Client: The target is an HNH endonuclease from Listeriaceae.

Target sequence: MNLNYYNTFILVAEDTRADHGEIPNGKRQNKTVGEIQFELLNGHDYKYTQEEVLFETHMLHKNIPEEARESERAAFFGKSQACMRTSPLGKRYGWGLHFNQDGYVKLVAMDSPEYRNFANQEGLTITRAMKSKR

Starting minibinder: GEEELFEELDDDLTDEQLELLSLASRMLDLIDKAKGKGIKDKADKKEHRELFREFVKVLEENKNDPSFQAFLRYEPAMEEYGEEFKKVFDEVQ

Backbone model:
């Protein structure tokens, strides 16, 4: 497995219209990727690596039954996956993503002092969420 | 409304679209690692070149697929990444 980030901070997208960390609230009947990822991460600082977030999101978003988990894991990681630079959290909802040295991730609101601290931290790899369609 | 449309675009990517975004993000990671100084590390230059070749290959293999063309046309990240990849391509030649 080689999808994880280490000692990295993903800034919100350059073109985001968000000005604070927003709780994703889709209007659709089924939860969106952004809503699922927020629920996995909010209140669960450094519980998951990126690979775990991507896979758990897949399981939840596609309603994969638990008995299929291991076959689905093999299929999922057997093909290309887009990293969390593409996540709606950083593209649309104002959340930075901090990955510690062990690869575990925390949400960081763009309007928080912590966001500014990570954005200016020497020795931290800084990258940015991919641009959004706004 | 427009927000629901963007949520659908984020959620329903094909395998080929995911592969393209995966390759793009990996190339951008190498650019960001270089901190605006151009990729200097020999192994990183090689990795970027290999990723770029695969990126072009995916584009060429799918250039005539109407759904893939629509993705490229209406995904502004892909237009923007064309400029970024051109910059990095020049640096590793």
């Amino acid at each position: 497995m080689n999808l994880n980030y280490y000692n990295t901070f993903i800034l919100v997208a350059e073109d985001t219209r968000a000005d604070h960390g927003e709780i994703p609230n889709g209007k659709r009947q089924n939860k969106t990727v952004g809503e699922i990822q927020f629920e996995l991460l909010n209140g669960h600082d450094y519980k998951y690596t990126q690979e775990e977030v991507l896979f758990e999101t897949h399981m939840l978003h596609k309603n994969i039954p638990e008995e299929a988990r291991e076959s689905e894991r093999a299929a999922f990681f057997g093909k290309s996956q887009a990293c969390m630079r593409t996540s709606p959290l950083g593209k649309r909802y104002g959340w930075g993503l901090h990955f510690n040295q062990d690869g575990y991730v925390k949400l960081v609101a763009m309007d928080s002092p912590e966001y500014r601290n990570f954005a200016n931290q020497e020795g931290l790899t800084i990258t940015r969420a991919m641009k959004s369609k706004r | 409304g427009e927000e629901e449309l963007f949520e659908e675009l984020d959620d329903d990517l094909t395998d080929e679209q995911l592969e393209l975004l995966s390759l793009a993000s990996r190339m951008l990671d190498l650019i960001d690692k270089a901190k605006g100084k151009g990729i200097k590390d020999k192994a990183d230059k090689k990795e970027h070149r290999e990723l770029f070749r695969e990126f072009v290959k995916v584009l060429e293999e799918n250039k005539n697929d109407p759904s893939f063309q629509a993705f490229l046309r209406y995904e502004p990240a892909m237009e923007e990444y064309g400029e970024e990849f051109k910059k990095v391509f020049d640096e590793v030649q």

Consultant: All structures and outcomes here come from computational predictions, with nothing measured in a lab.

Client: What does Y74D do in the binder's fourth helix?

Consultant: It is predicted to be harmful. Tyr74 only grazes the target's Lys133, yet with aspartate the binder cannot be placed reliably, so there are no new contacts to explain the loss.

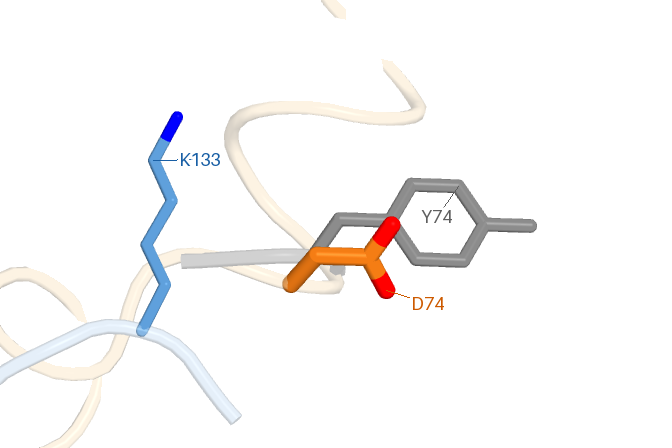
Y74D beside target Lys133, with the old side chain in gray, the new one in orange and target residues in blue. Throughout, dashed lines are the polar contacts of just the one model drawn; the discussion ignores those that don't recur across predictions.

Client: And D11S, in the first helix?

Consultant: That is also predicted to be harmful. Asp11 forms a salt bridge with target Arg28, rests against Thr32, Val33 and His61, and hydrogen-bonds to the Val33 backbone. Short, neutral serine probably cannot do all this, though the variant's placement is too uncertain to tell.

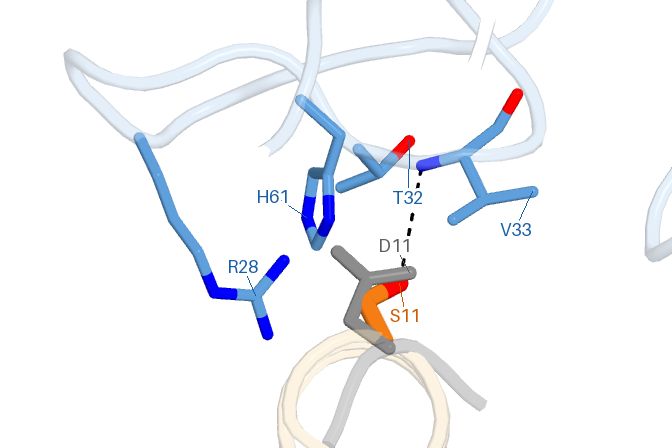
D11S with target Arg28, Thr32, Val33 and His61.

Client: What about F6E, in the same helix?

Consultant: This change is predicted to be very helpful, and it joins the baseline. Phenylalanine lies against the target's Arg92 and Lys133, whereas glutamate forms salt bridges with both, suggesting that an acid suits this basic patch better than a ring. Binder Ala77 and Tyr81 also gain contact with target Lys131.

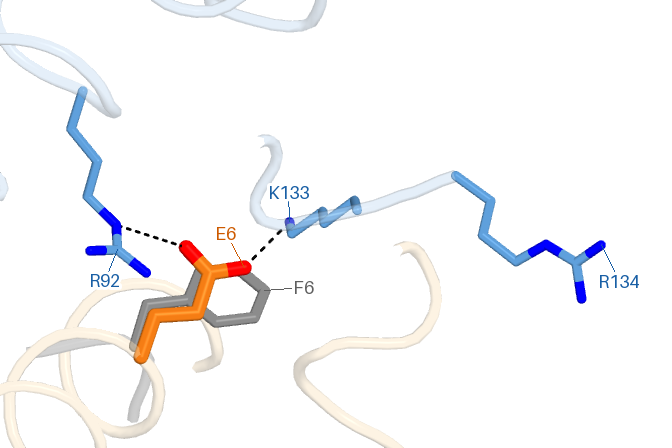
F6E with target Arg92, Lys133 and Arg134.

Client: How does D12T fare, in the loop after that helix?

Consultant: It is predicted to be very harmful. Asp12 pairs with target Arg28 and Lys62, while neutral threonine finds no lasting partner. Binder Asp10, Asp11 and Leu28 lose some packing too, so the cost may extend beyond the missing charge.

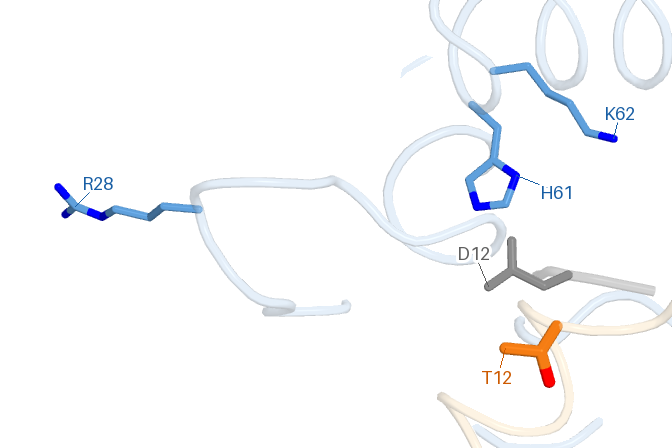
D12T with target Arg28, His61 and Lys62.

Client: And L18M, in the second helix?

Consultant: The variant is predicted to be helpful and becomes the baseline. Leucine only brushes the target loop from Ser80 to Ala82, but methionine settles against Gln81 and Ala82, perhaps because its longer, flexible chain reaches further. Nearby, binder Asp15 gains packing against target Lys79, although Asp11 and Asp32 give up some contact.

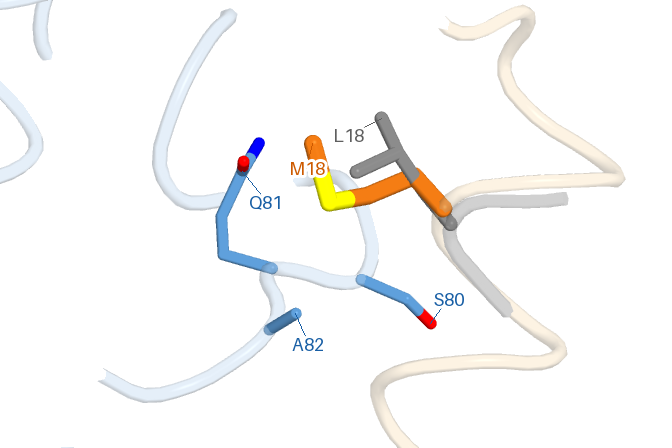
L18M with target Ser80, Gln81 and Ala82.

Client: What happens with D11L?

Consultant: It is predicted to be strongly harmful. Leucine is close to aspartate in size, but its side chain can neither pair with target Arg28 nor accept a hydrogen bond from Val33, and it holds no stable contact. The binder shifts, and its neighbouring Asp10 and Asp12 lose salt bridges.

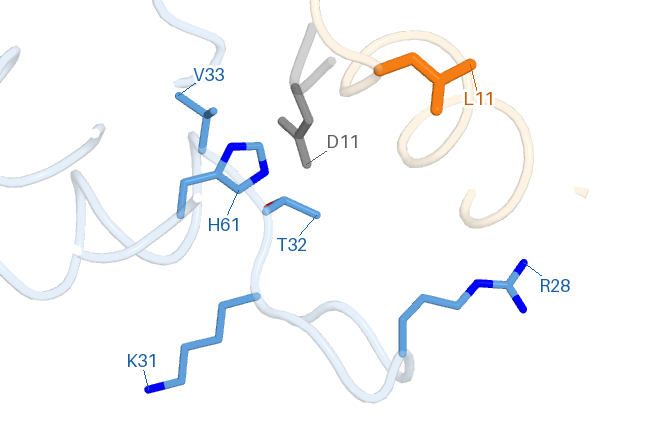
D11L with target Arg28, Thr32, Val33 and His61.

Client: Suppose E7F in the first helix comes with M18I.

Consultant: Together they are predicted to be harmless, but bring no gain, so the baseline stays. Glu7 touches target Gly26 and hydrogen-bonds to the Lys27 backbone, whereas phenylalanine merely skims Arg28, Arg92 and Tyr93. Ile18 keeps contact with target Gln81 but not Ala82. Binder Asp12 loses its bridge to Arg28, so that link appears dispensable here.

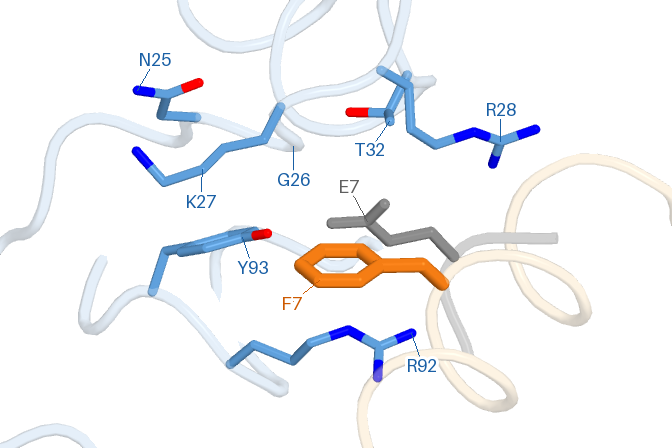
E7F with target Gly26, Lys27, Arg28, Arg92 and Tyr93.

Client: What does Y74E do?

Consultant: It is predicted to be very harmful. In this baseline Tyr74 leans on target Lys133, while glutamate hardly reaches Lys133 or Arg134. Binder Asp11 and Asp12 also lose their bridges to target Arg28. Since both acids fare poorly here, the ring's packing may matter more than an opposite charge.

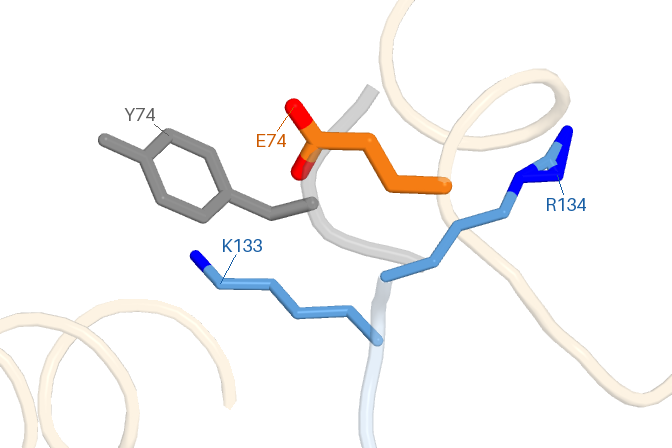
Y74E with target Lys133 and Arg134.

Client: And D29Q, in the second helix?

Consultant: This one is predicted to be severely harmful. Asp29 hydrogen-bonds to target Tyr5 and forms a salt bridge with Arg85. Glutamine still touches Tyr5, but bonds to the backbone of Leu3 and Asn4 instead. The binder moves and key Asp11 contacts disappear, suggesting that the charge pair helps position the whole interface.

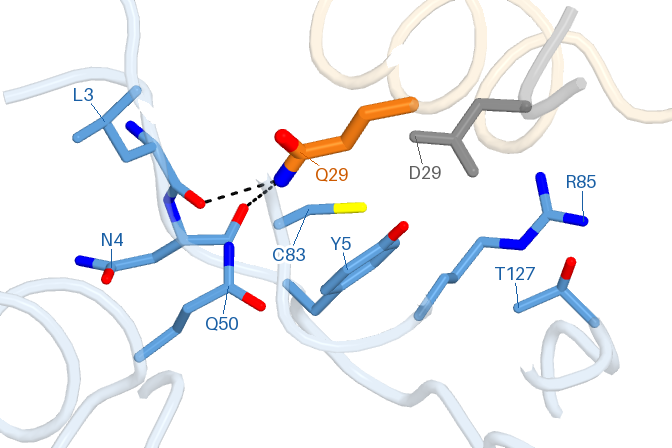
D29Q with target Leu3, Asn4, Tyr5 and Arg85.

Client: How about L9R and E19N, in the first and second helices?

Consultant: The pair is predicted to be very harmful. Leu9 has no persistent contact, and arginine there puts a positive charge near target Lys133. Glu19 rests on target Ser80, which asparagine only grazes. Repulsion and lost packing are both plausible causes, and this variant cannot separate them.

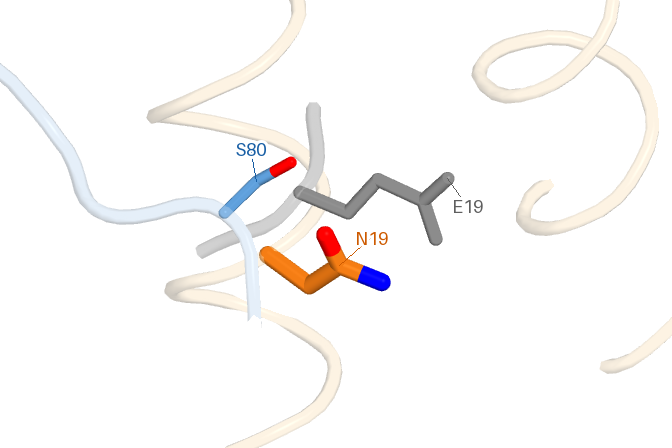
E19N with target Ser80.

Client: What comes of E6D?

Consultant: It is predicted to be harmless, and the baseline keeps Glu6. In this baseline the glutamate only lightly touches target Arg92 and Lys133, and aspartate brushes Arg92. Negative charge near the patch may count for more than an exact salt bridge.

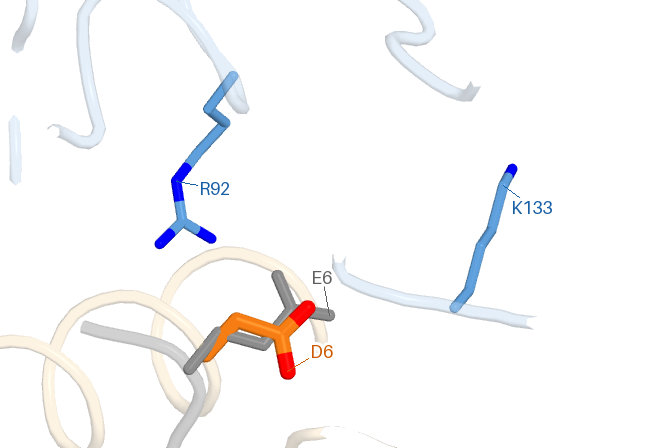
E6D with target Arg92 and Lys133.

Client: And D32W, in the second helix?

Consultant: That change is predicted to be highly harmful. Asp32 forms a salt bridge with target Arg85 and a hydrogen bond with Thr127. Bulky, uncharged tryptophan scarcely engages either, the binder shifts, and its Asp15 parts from target Lys79. The site seems to suit a small acid.

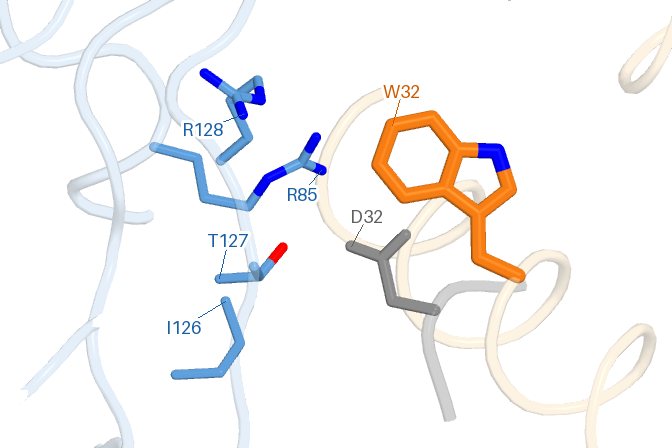
D32W with target Arg85 and Thr127.

Client: What about S25T in the second helix, with E75N in a loop?

Consultant: The combination is predicted to be helpful, and both enter the baseline. Ser25 makes only glancing contact with target Cys83, Arg85 and Met130, while threonine, with its extra methyl group, nestles against them. Asn75 gives up the salt bridge from Glu75 to target Lys91. Better packing may outweigh that loss, but neither change can be credited alone.

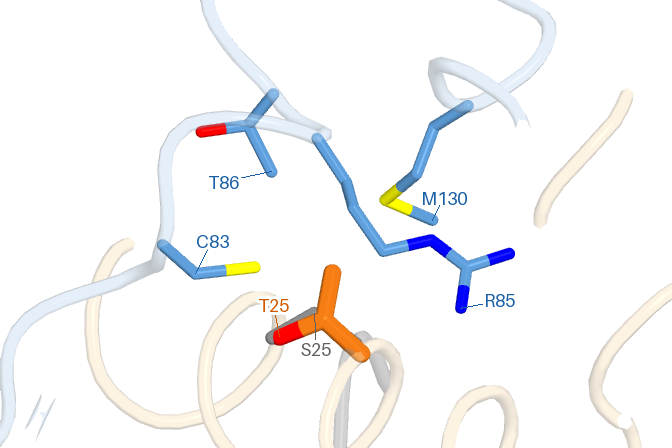
S25T with target Cys83, Arg85 and Met130.

Client: How does D11M fare?

Consultant: It is predicted to be very harmful. Methionine still lies against target Val33 and His61, but lacks aspartate's salt bridge and backbone hydrogen bond. Binder Asp10 also loses its bridge to target Arg92. Packing alone appears insufficient here.

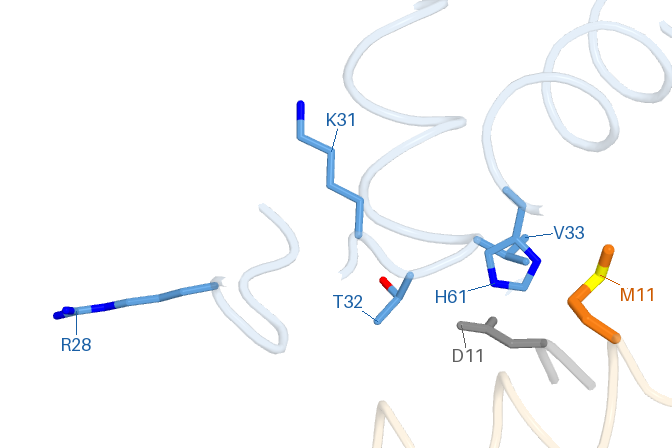
D11M with target Arg28, Thr32, Val33 and His61.

Client: And D11S on the present baseline?

Consultant: Here it is predicted to be strongly harmful. Serine just skims target Val33, His61 and Lys62, with no link to Arg28. New salt bridges from binder Glu3 and Glu7 apparently do not compensate.

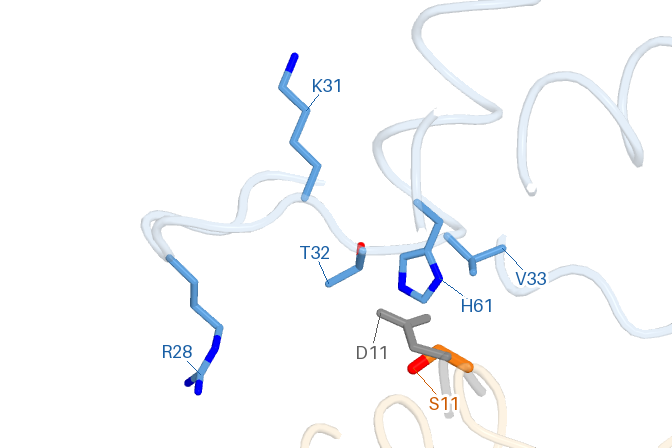
D11S with target Arg28, Lys31, Thr32, Val33 and His61.

Client: What does D11E do?

Consultant: It too is predicted to be very harmful. Glutamate keeps the charge, the hydrogen bond to target Val33 and contact with Val33 and His61, but loses the Arg28 bridge and the Thr32 contact. The extra methylene probably misplaces the carboxylate, so length seems to matter alongside charge.

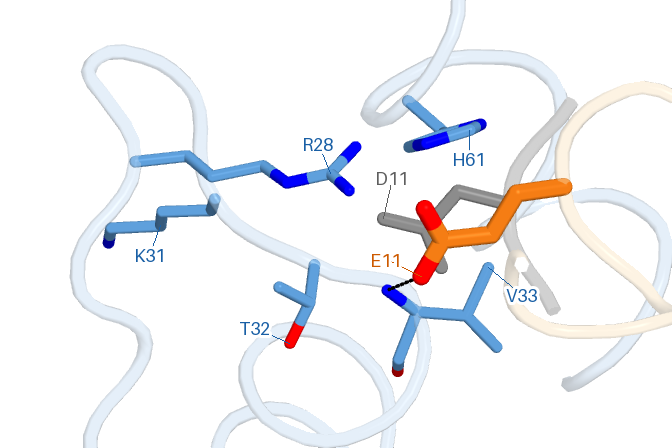
D11E with target Arg28, Thr32, Val33 and His61.

Client: And P76K, in the fifth helix?

Consultant: This is predicted to be harmless, and it is not carried forward. Proline's contact with target Lys133 gives way to a hydrogen bond between the backbones of Lys76 and target Ser132, perhaps a roughly even trade.

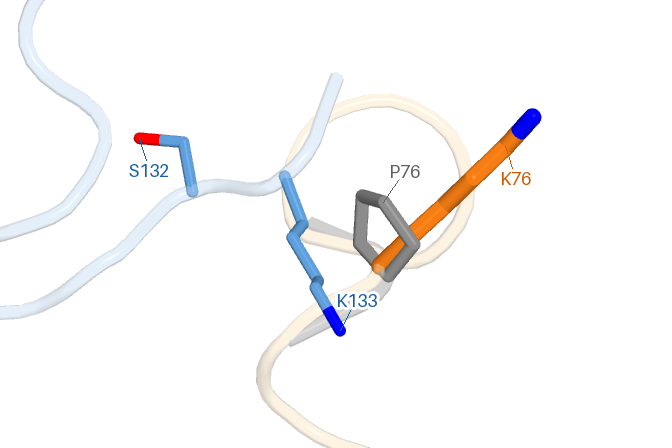
P76K with target Ser132 and Lys133.

Client: What about E4D in the first helix, together with M18S?

Consultant: The variant is predicted to be very harmful. The shorter Asp4 loses contact with target Lys27. Ser18 replaces methionine's packing with hydrogen bonds to the backbone of target Ser80 and Ala82. P76K also loses the Lys27 contact without harm, which points tentatively to position 18, but the changes are not isolated.

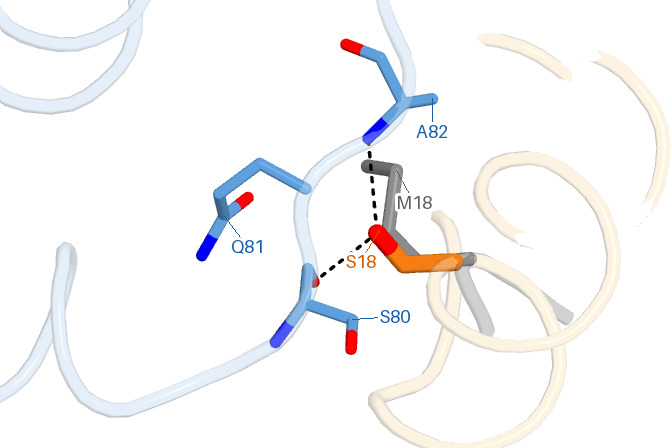
M18S with target Ser80, Gln81 and Ala82.

Client: Which design ranks best overall?

Consultant: The one carrying F6E, L18M, S25T and E75N. It ranks far above the start, and its interface is predicted with confidence.

Its sequence: GEEELEEELDDDLTDEQMELLSLATRMLDLIDKAKGKGIKDKADKKEHRELFREFVKVLEENKNDPSFQAFLRYNPAMEEYGEEFKKVFDEVQ

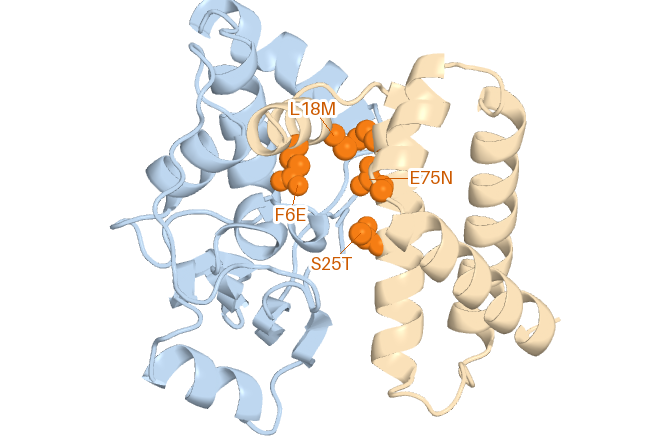
The final complex, with the target in pale blue, the binder in pale orange and side chains that differ from the start as orange spheres.

Client: What does this target want from a binder?

Consultant: The predictions favor well-placed acids facing its arginines and lysines. Binder Asp11 is the clearest case: it joins target Arg28 to the Val33 backbone, and serine, leucine, methionine and even glutamate all fall short. Aspartate is also favored at position 12, near Arg28, and at 29 and 32, facing Arg85. Either acid serves at position 6. Binder Asp10, Asp15 and Glu80 add modelled salt bridges, though no variant tests them.

Between these charges, the predictions favor snug packing: methionine at 18 against target Gln81 and Ala82, tyrosine at 74 against Lys133, and possibly threonine at 25 against Cys83, Arg85 and Met130. Binder positions 7 and 76 look more tolerant. The predictions argue against neutral or bulky replacements for the key aspartates, against an acid at 74 despite the nearby lysine, and, less certainly, against a positive charge at 9 or a small polar residue at 18.